The target was a pyridoxamine 5'-phosphate oxidase family protein from a Candidatus Bathyarchaeota archaeon.

Target sequence: MCAEDMSLADVERFLCYARVGRLGVVLKNGTPYVVPAGFGYSDCKVFFHTCSKGLKIDALRRNANVRFEVDEALSDASMFKSVILFSKAEIISDKEEMIPYLQKLIDKYCVSENFDAYMNKPGRNREKELEAVRIVTITPSKVTSKKYVL

Starting minibinder: GESEEDMDEEEIEAELRELERDLKEQFRASGIDADGLVSEAFDAVRSGDEERFNRAKSELLRANKGFNFFIYYLLDRAAEILYIVINS

Predicted complex (target, then binder):
């Protein structure tokens, strides 16, 4: 039983390669709402895209306090690690400001293409799609972490 | 409560039809025939069947060549409507 805090360098390395985290928000009635989110990490912040309308974005506009959790476990249980980010989330709505973040997400999750090429495909509508999404950034005020190795 | 919880059945169905149409169009534009799988996902939303929805979503994401973020938006919005249906 060897649970230890991770070094800052190990936390940042983990956030760079991990692909899915969990966003926790507080709904209007005070109830927690937790969803998975594909995310990017750079410049000491986590970022992801979300719908411009709906439960998550309404909750964030009402109460920006969030937790963002990332974990990994090997299938044989020989290693487990987790990181929790404590933050007030920020919402980016400006299209030109969102594009660099969308580019980073494309680079992490897709075959690397510049944003213009990514949008210049059949069935894509740049204006409609940019209006439908928001970027949420999480610059942590506090980070907790644990790593367990057999 | 949330403003989304005030949607009546007609408003929910109208949005589901629009999302379903858009999602089918995204796959068709990519040369992928996913009509049946998309229909299954949205039938699951209408019936409040979370497990069925998650299975269809997983298959649709595997078919999403190039990780089109608009497809993620459409599925994410569908999942929120499912949450509303289940908790109504």
């Amino acid at each position: 039983m060897c649970a230890e805090d991770m070094s800052l360098a190990d936390v940042e390395r983990f956030l760079c390669y991990a692909r899915v985290g969990r966003l926790g928000v507080v709904l209007k009635n005070g109830t927690p709402y937790v969803v998975p989110a594909g995310f990017g990490y750079s410049d000491c912040k986590v970022f992801f895209h979300t719908c411009s309308k709906g439960l998550k974005i309404d909750a964030l506009r009402r109460n920006a306090n969030v937790r963002f959790e990332v974990d990994e476990a090997l299938s044989d249980a020989s290693m487990f690690k987790s990181v929790i980010l404590f933050s007030k989330a920020e919402i980016i709505s400006d299209k030109e400001e969102m594009i660099p973040y969308l580019q980073k997400l494309i680079d992490k999750y897709c075959v690397s293409e510049n944003f213009d090429a990514y949008m210049n495909k059949p069935g894509r509508n740049r204006e409609k799609e940019l209006e439908a999404v928001r970027i949420v950034t999480i610059t942590p005020s506090k980070v907790t972490s644990k790593k367990y190795v057999l | 409560g949330e403003s989304e919880e005030d949607m009546d059945e007609e408003e929910i169905e109208a949005e589901l039809r629009e999302l379903e149409r858009d999602l089918k169009e995204q796959f068709r534009a990519s040369g992928i025939d996913a009509d049946g799988l998309v229909s299954e996902a949205f039938d699951a939303v209408r019936s409040g069947d979370e497990e069925r929805f998650n299975r269809a979503k997983s298959e649709l994401l595997r078919a999403n060549k190039g990780f089109n973020f608009f497809i993620y938006y459409l599925l994410d919005r569908a999942a929120e409507i499912l949450y509303i249906v289940i908790n109504s």

All structures and binding outcomes described here were predicted by computer rather than measured.

## Candidate 1: positions 1, 66 and 73

With tryptophan in place of Gly1, valine in place of Gly66 and tryptophan in place of Tyr73, the binder scored below the starting design. On helix 4, Tyr73 had rested against the target's Cys51 and Ala132; the larger ring instead met Glu129 and Val133 and hydrogen-bonded to His49. Hydrogen bonds to target Gly123 and Tyr118 disappeared elsewhere, though no single substitution could be blamed.

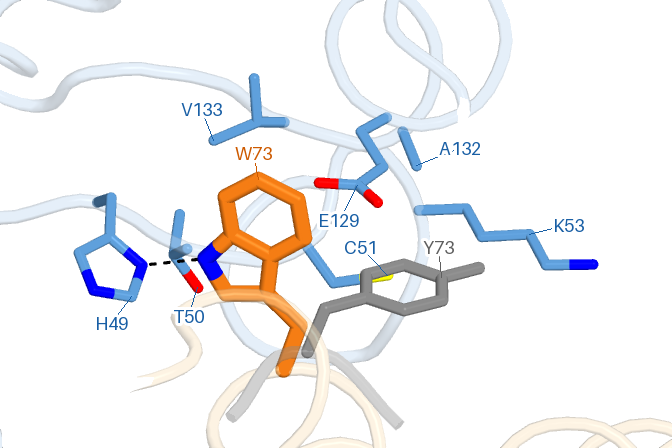
Tryptophan (orange) in place of Tyr73 (gray), with target residues including His49, Cys51 and Val133 in blue. These views use one predicted model apiece and draw its polar contacts as dashes; the description keeps to bonds found in a majority of the models.

## Candidate 2: positions 1, 2 and 77

Arginine in place of Gly1, with leucine in place of both Glu2 and Arg77, was predicted to weaken binding. Leu2 reached target Gly54, and Leu77 settled against target Cys51 and Lys53, which arginine had only grazed. The added packing may not have offset the lost hydrogen bond from binder Gln26 to target Gly123.

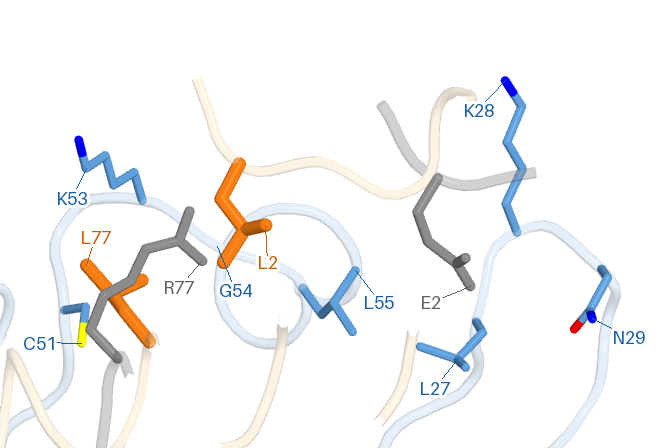
Leucine in place of Arg77 and Glu2, shown with target Cys51, Lys53 and Gly54.

## Candidate 3: positions 2, 69 and 83

Leucine in place of Glu2, tryptophan in place of Phe69 and methionine in place of Tyr83 were together disfavored by the calculation. Despite its size, Trp69 missed the target's Leu102, Phe115 and Met119, which phenylalanine had touched. Met83 kept target Tyr33 but lost Leu27 and Leu55. Either loss of hydrophobic contact could have contributed.

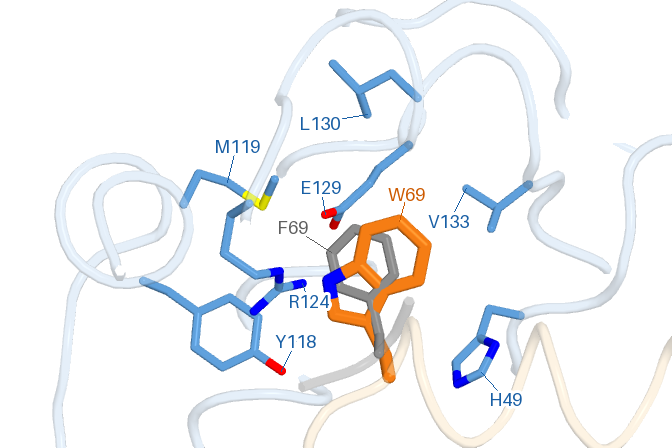
Tryptophan in place of Phe69, among target His49, Tyr118, Met119 and Val133.

## Candidate 4: position 68

With tryptophan in place of Asn68, predicted affinity fell. This loop residue still leaned on target Arg124 but no longer hydrogen-bonded to it, and the neighboring binder Phe69 lost contact with target Glu129 and Val133. The bulky ring may have disturbed its neighbor's fit.

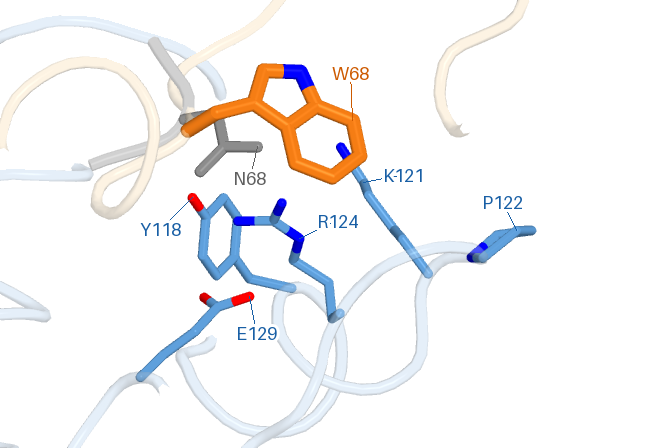
Tryptophan in place of Asn68, beside target Arg124 and Glu129.

## Candidate 5: position 29

Valine in place of Ala29 was expected to give a weaker binder. This helix 1 position now pressed against target Gly123, which alanine had merely brushed, but binder Phe69 lost target Phe115, Glu129 and Val133. Extra bulk at one spot possibly loosened the packing at another.

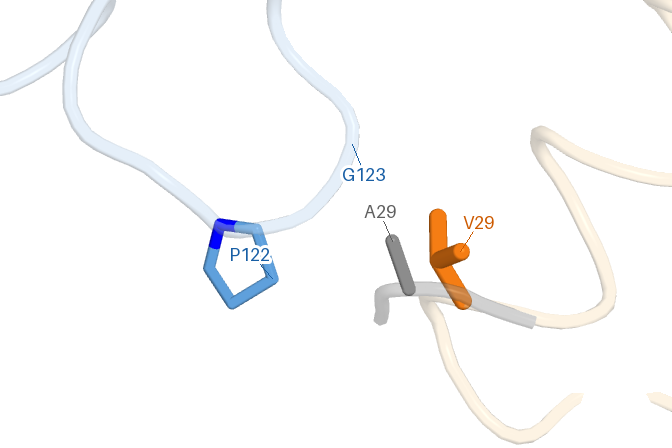
Valine in place of Ala29, next to target Pro122 and Gly123.

## Candidate 6: position 73

Isoleucine in place of Tyr73 was predicted to strengthen binding, and this candidate became the working design. Where tyrosine had touched the target's Cys51 and Ala132, isoleucine nestled among His49, Thr50, Cys51 and Val133. Binder Arg77 also closed on target Cys51 and Gly54. A compact, branched side chain seemed to fit this surface better than a large aromatic ring.

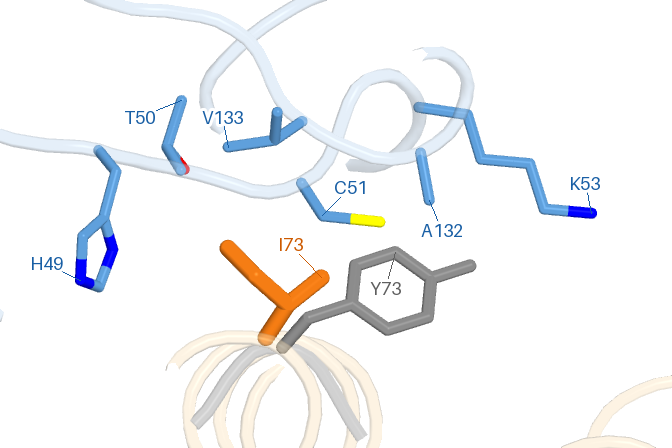
Isoleucine in place of Tyr73, with target His49, Thr50, Cys51 and Val133.

## Candidate 7: position 80

Methionine in place of Glu80 scored far below the working design, and no reliable bound arrangement emerged. Glutamate had formed a salt bridge with target Lys56 and hydrogen bonds to the target backbone at Leu55 and Lys56. Methionine is uncharged and a poor hydrogen-bond acceptor, so the substitution probably removed an anchor.

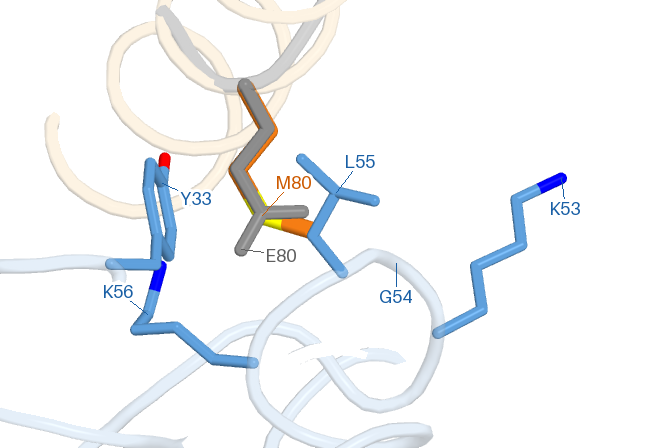
Methionine in place of Glu80, overlaid on the earlier pose beside target Leu55 and Lys56.

## Candidate 8: position 22

Glutamate in place of Asp22 left predicted affinity essentially unchanged, and aspartate stayed. Both acids formed a salt bridge with target Lys128, whose flexible side chain could presumably accommodate either length.

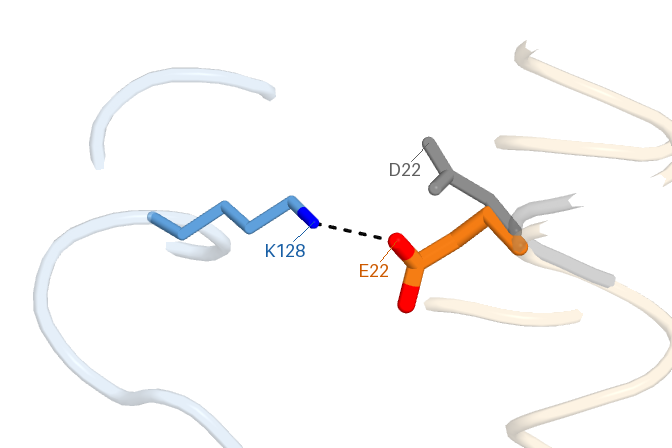
Glutamate in place of Asp22, opposite target Lys128.

## Candidate 9: position 69

Histidine in place of Phe69 was disfavored by the calculation. It added hydrogen bonds to the target's Tyr118 and Arg124 but gave up packing against Met119, Glu129 and Val133. The new polar bonds apparently could not replace the fit of phenylalanine in this partly hydrophobic pocket.

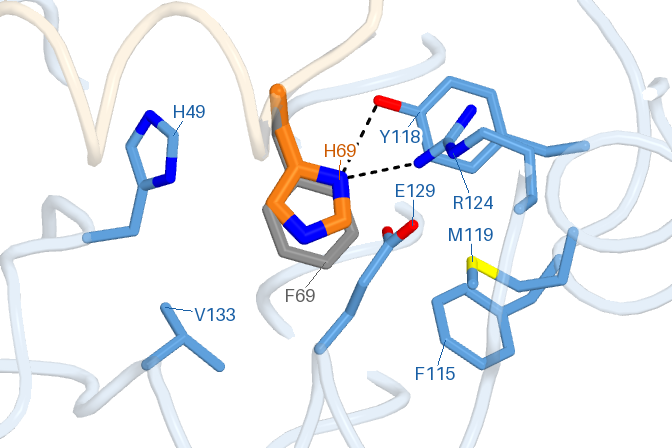
Histidine in place of Phe69, among target Tyr118, Met119, Arg124 and Val133.

## Candidate 10: positions 67, 72 and 77

With tyrosine in place of Phe67, phenylalanine in place of Tyr72 and tyrosine in place of Arg77, predicted affinity rose. All three entered the working design.

Tyr67 kept the contact with target Cys110 and the backbone hydrogen bond to Tyr118. It added a hydrogen bond to target His49, presumably through its hydroxyl, and packing against Ile106, Tyr109 and Tyr118. Tyr77 covered target Lys53 as well as Cys51 and Gly54, while position 72 still only skimmed target His49. The tyrosines were the likelier contributors, but neither was tested alone.

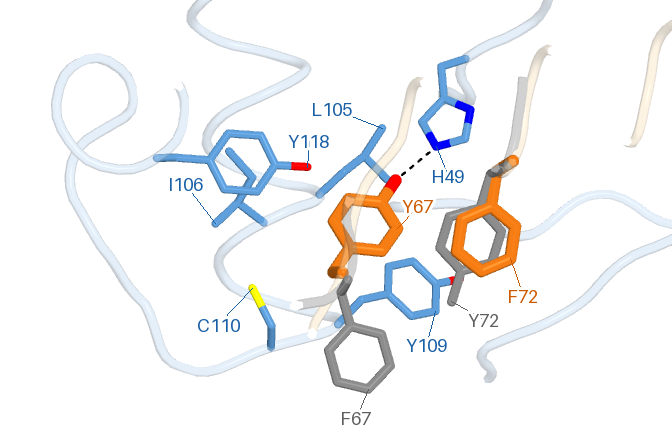
Tyrosine in place of Phe67 and phenylalanine in place of Tyr72, with target His49, Ile106, Tyr109 and Tyr118.

## Candidate 11: position 68

Histidine in place of Asn68 scored about level with the working design and was not kept. It stayed against target Arg124 but moved its hydrogen bond from that residue to target Glu129, seemingly an even exchange.

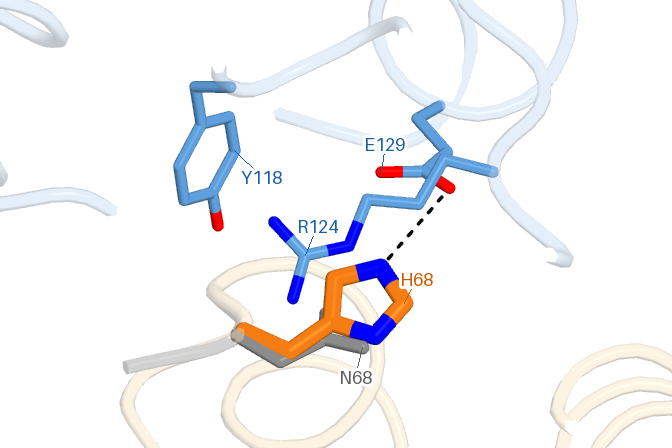
Histidine in place of Asn68, near target Arg124 and Glu129.

## Candidate 12: positions 3, 8 and 68

Alanine in place of Ser3, threonine in place of Asp8 and histidine in place of Asn68 made little difference to predicted binding, and none was adopted. His68 again bonded to target Glu129. Ala3 lost serine's contact with target Asp58, and position 8 had no lasting contact in either form.

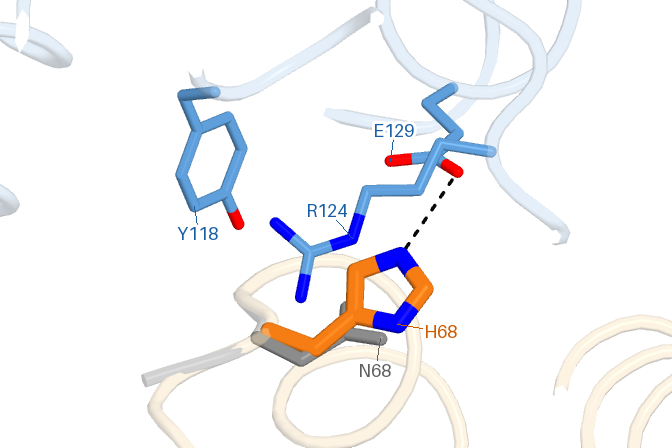
Histidine in place of Asn68, with target Tyr118, Arg124 and Glu129.

## Candidate 13: positions 4, 5 and 80

Aspartate in place of Glu4, threonine in place of Glu5 and proline in place of Glu80 were predicted to weaken binding severely, leaving the binder's placement uncertain. Glu5 had paired with target Arg62, and Glu80 with target Lys56. Both charges were gone, and proline may also have distorted helix 4. Judging by candidate 7, losing Glu80 could have been enough.

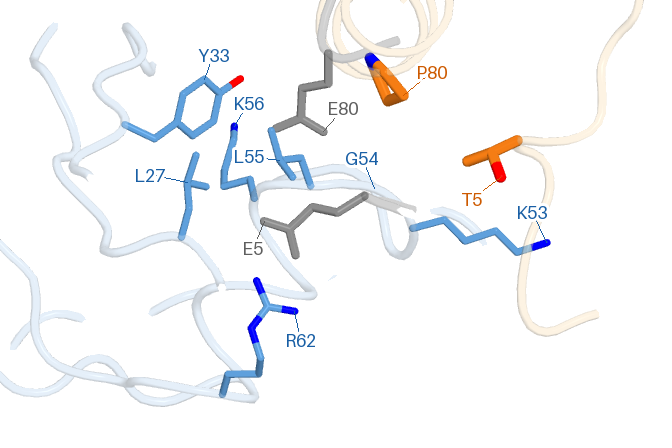
Proline in place of Glu80 and threonine in place of Glu5, with target Leu55, Lys56 and Arg62.

## Candidate 14: positions 3, 4 and 22

Aspartate in place of both Ser3 and Glu4, with proline in place of Asp22, was neither favored nor disfavored by the calculation, so the working design stood. Positions 3 and 4 let go of target Asp58 and only brushed target Lys28, while the salt bridge to target Lys128 vanished. Those contacts appeared dispensable, although new packing by binder Glu5 and Tyr67 may have compensated.

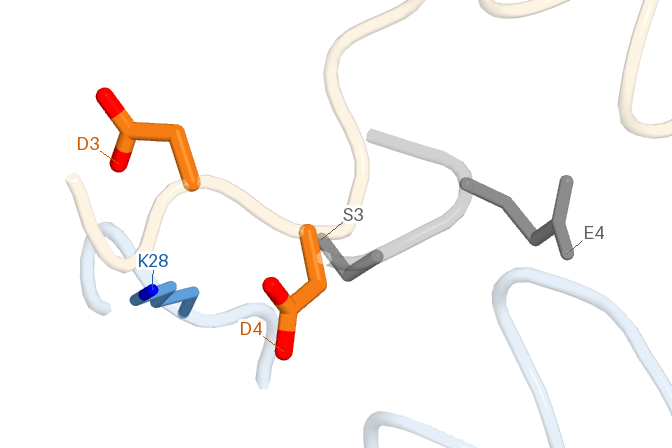
Aspartate in place of Ser3 and Glu4 near target Lys28, with the old binder overlaid on the new pose.

## Candidate 15: positions 5, 73 and 80

With isoleucine in place of Glu5, proline in place of Ile73 and leucine in place of Glu80, predicted affinity fell steeply. No trustworthy complex was obtained. Leucine could not reproduce glutamate's polar bonds to target Leu55 and Lys56, and proline risked bending the helix where isoleucine had met target His49 and Val133. The individual effects could not be separated.

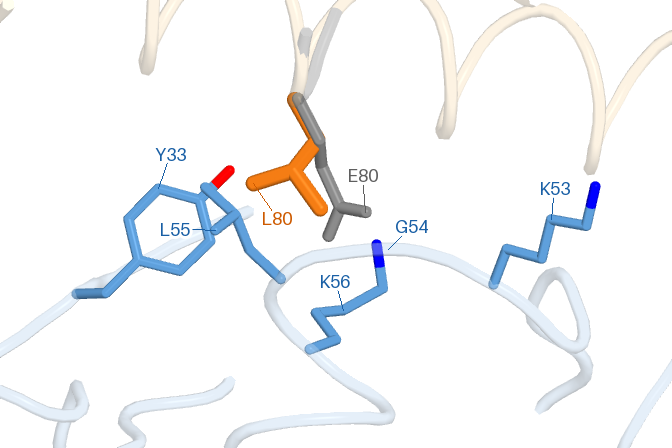
Leucine in place of Glu80, superimposed on the earlier pose near target Gly54, Leu55 and Lys56.

## Candidate 16: positions 67, 70 and 83

A candidate carrying leucine in place of Tyr67, glutamate in place of Phe70 and arginine in place of Tyr83 was expected to be a much weaker binder. It could not be placed reliably, so only the old contacts offered clues. Leucine lacked a hydroxyl for target His49, glutamate risked repulsion from target Glu129, and arginine put a charge where a ring had lain against target Leu27, Tyr33 and Leu55.

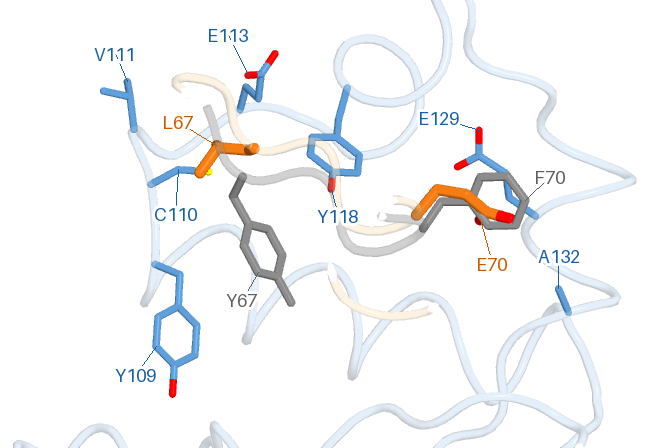
Leucine in place of Tyr67 and glutamate in place of Phe70, overlaid on the earlier pose with target Tyr109, Tyr118 and Glu129.

## Candidate 17: position 70

Tyrosine in place of Phe70 scored much like the working design, which kept phenylalanine. Both rings lay against target Glu129 and Ala132, and the added hydroxyl found no hydrogen-bond partner on the target.

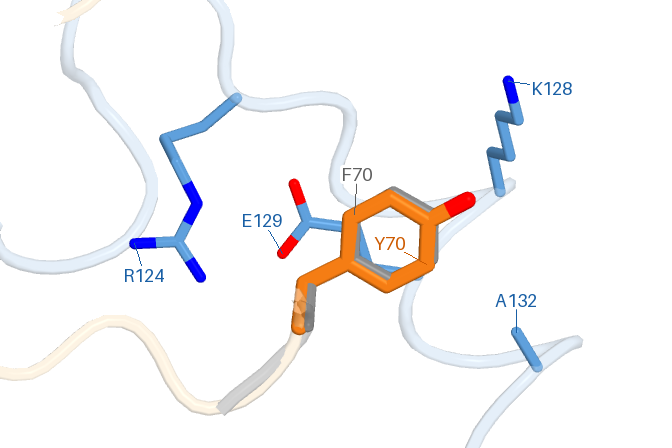
Tyrosine in place of Phe70, beside target Glu129 and Ala132.

## Candidate 18: positions 3, 68 and 84

With proline in place of Ser3, aspartate in place of Asn68 and serine in place of Ile84, predicted affinity held roughly steady, and none was carried forward. Asp68 gained a salt bridge with target Arg124 but sat near the like charge of target Glu129. Ser84 gave up most of isoleucine's contact with target Leu55. Gains and losses may have canceled.

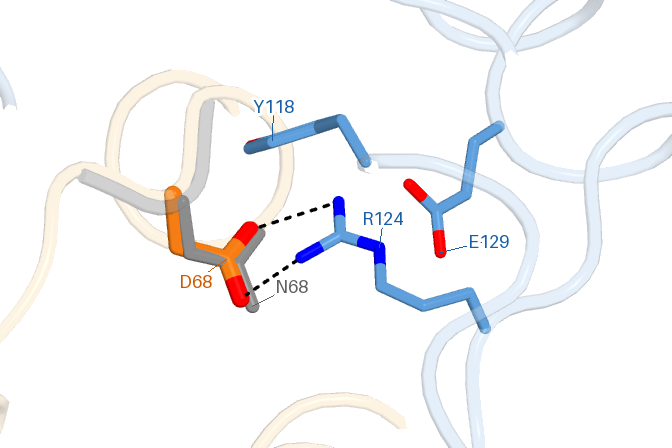
Aspartate in place of Asn68, near target Arg124 and Glu129.

## What the predictions favored

Candidate 10 was the best design and scored far above the start. It combined isoleucine in place of Tyr73, phenylalanine in place of Tyr72, and tyrosine in place of both Phe67 and Arg77.

Final sequence: GESEEDMDEEEIEAELRELERDLKEQFRASGIDADGLVSEAFDAVRSGDEERFNRAKSELLRANKGYNFFIFILLDYAAEILYIVINS

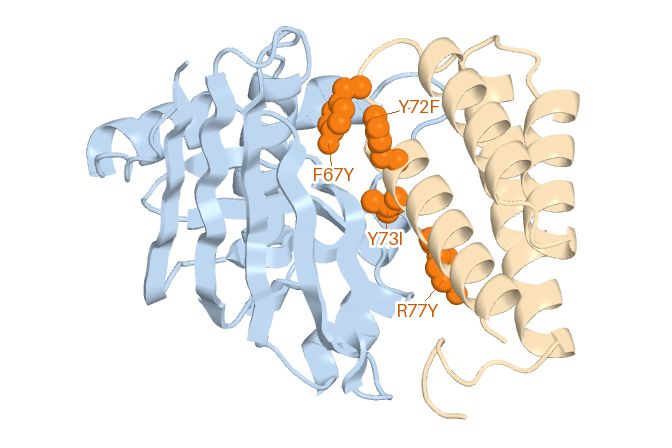
The final complex, with the target pale blue, the binder pale orange and the substituted side chains as orange spheres.

The predictions favored an interface built on the binder's helix 4 and the loop before it. Glutamate at position 80 appeared to anchor it to target Leu55 and Lys56. Phenylalanine at 69 and a compact, branched hydrophobe at 73 suited the surface around target His49 and Val133. Tyrosines at 67 and 77 were favored as part of a combined change, and aromatic rings at 70 and 83 completed the packing. Position 68 tolerated modest polar side chains, while positions 3, 4 and 22 seemed forgiving.

The clearest thing to avoid was removing binder Glu80, since every candidate without it scored far lower. The calculation also disfavored histidine at 69, tryptophan at 68 and valine at 29, along with combinations that put tryptophan at 69 or 73 or stripped the rings from 67, 70 and 83 together.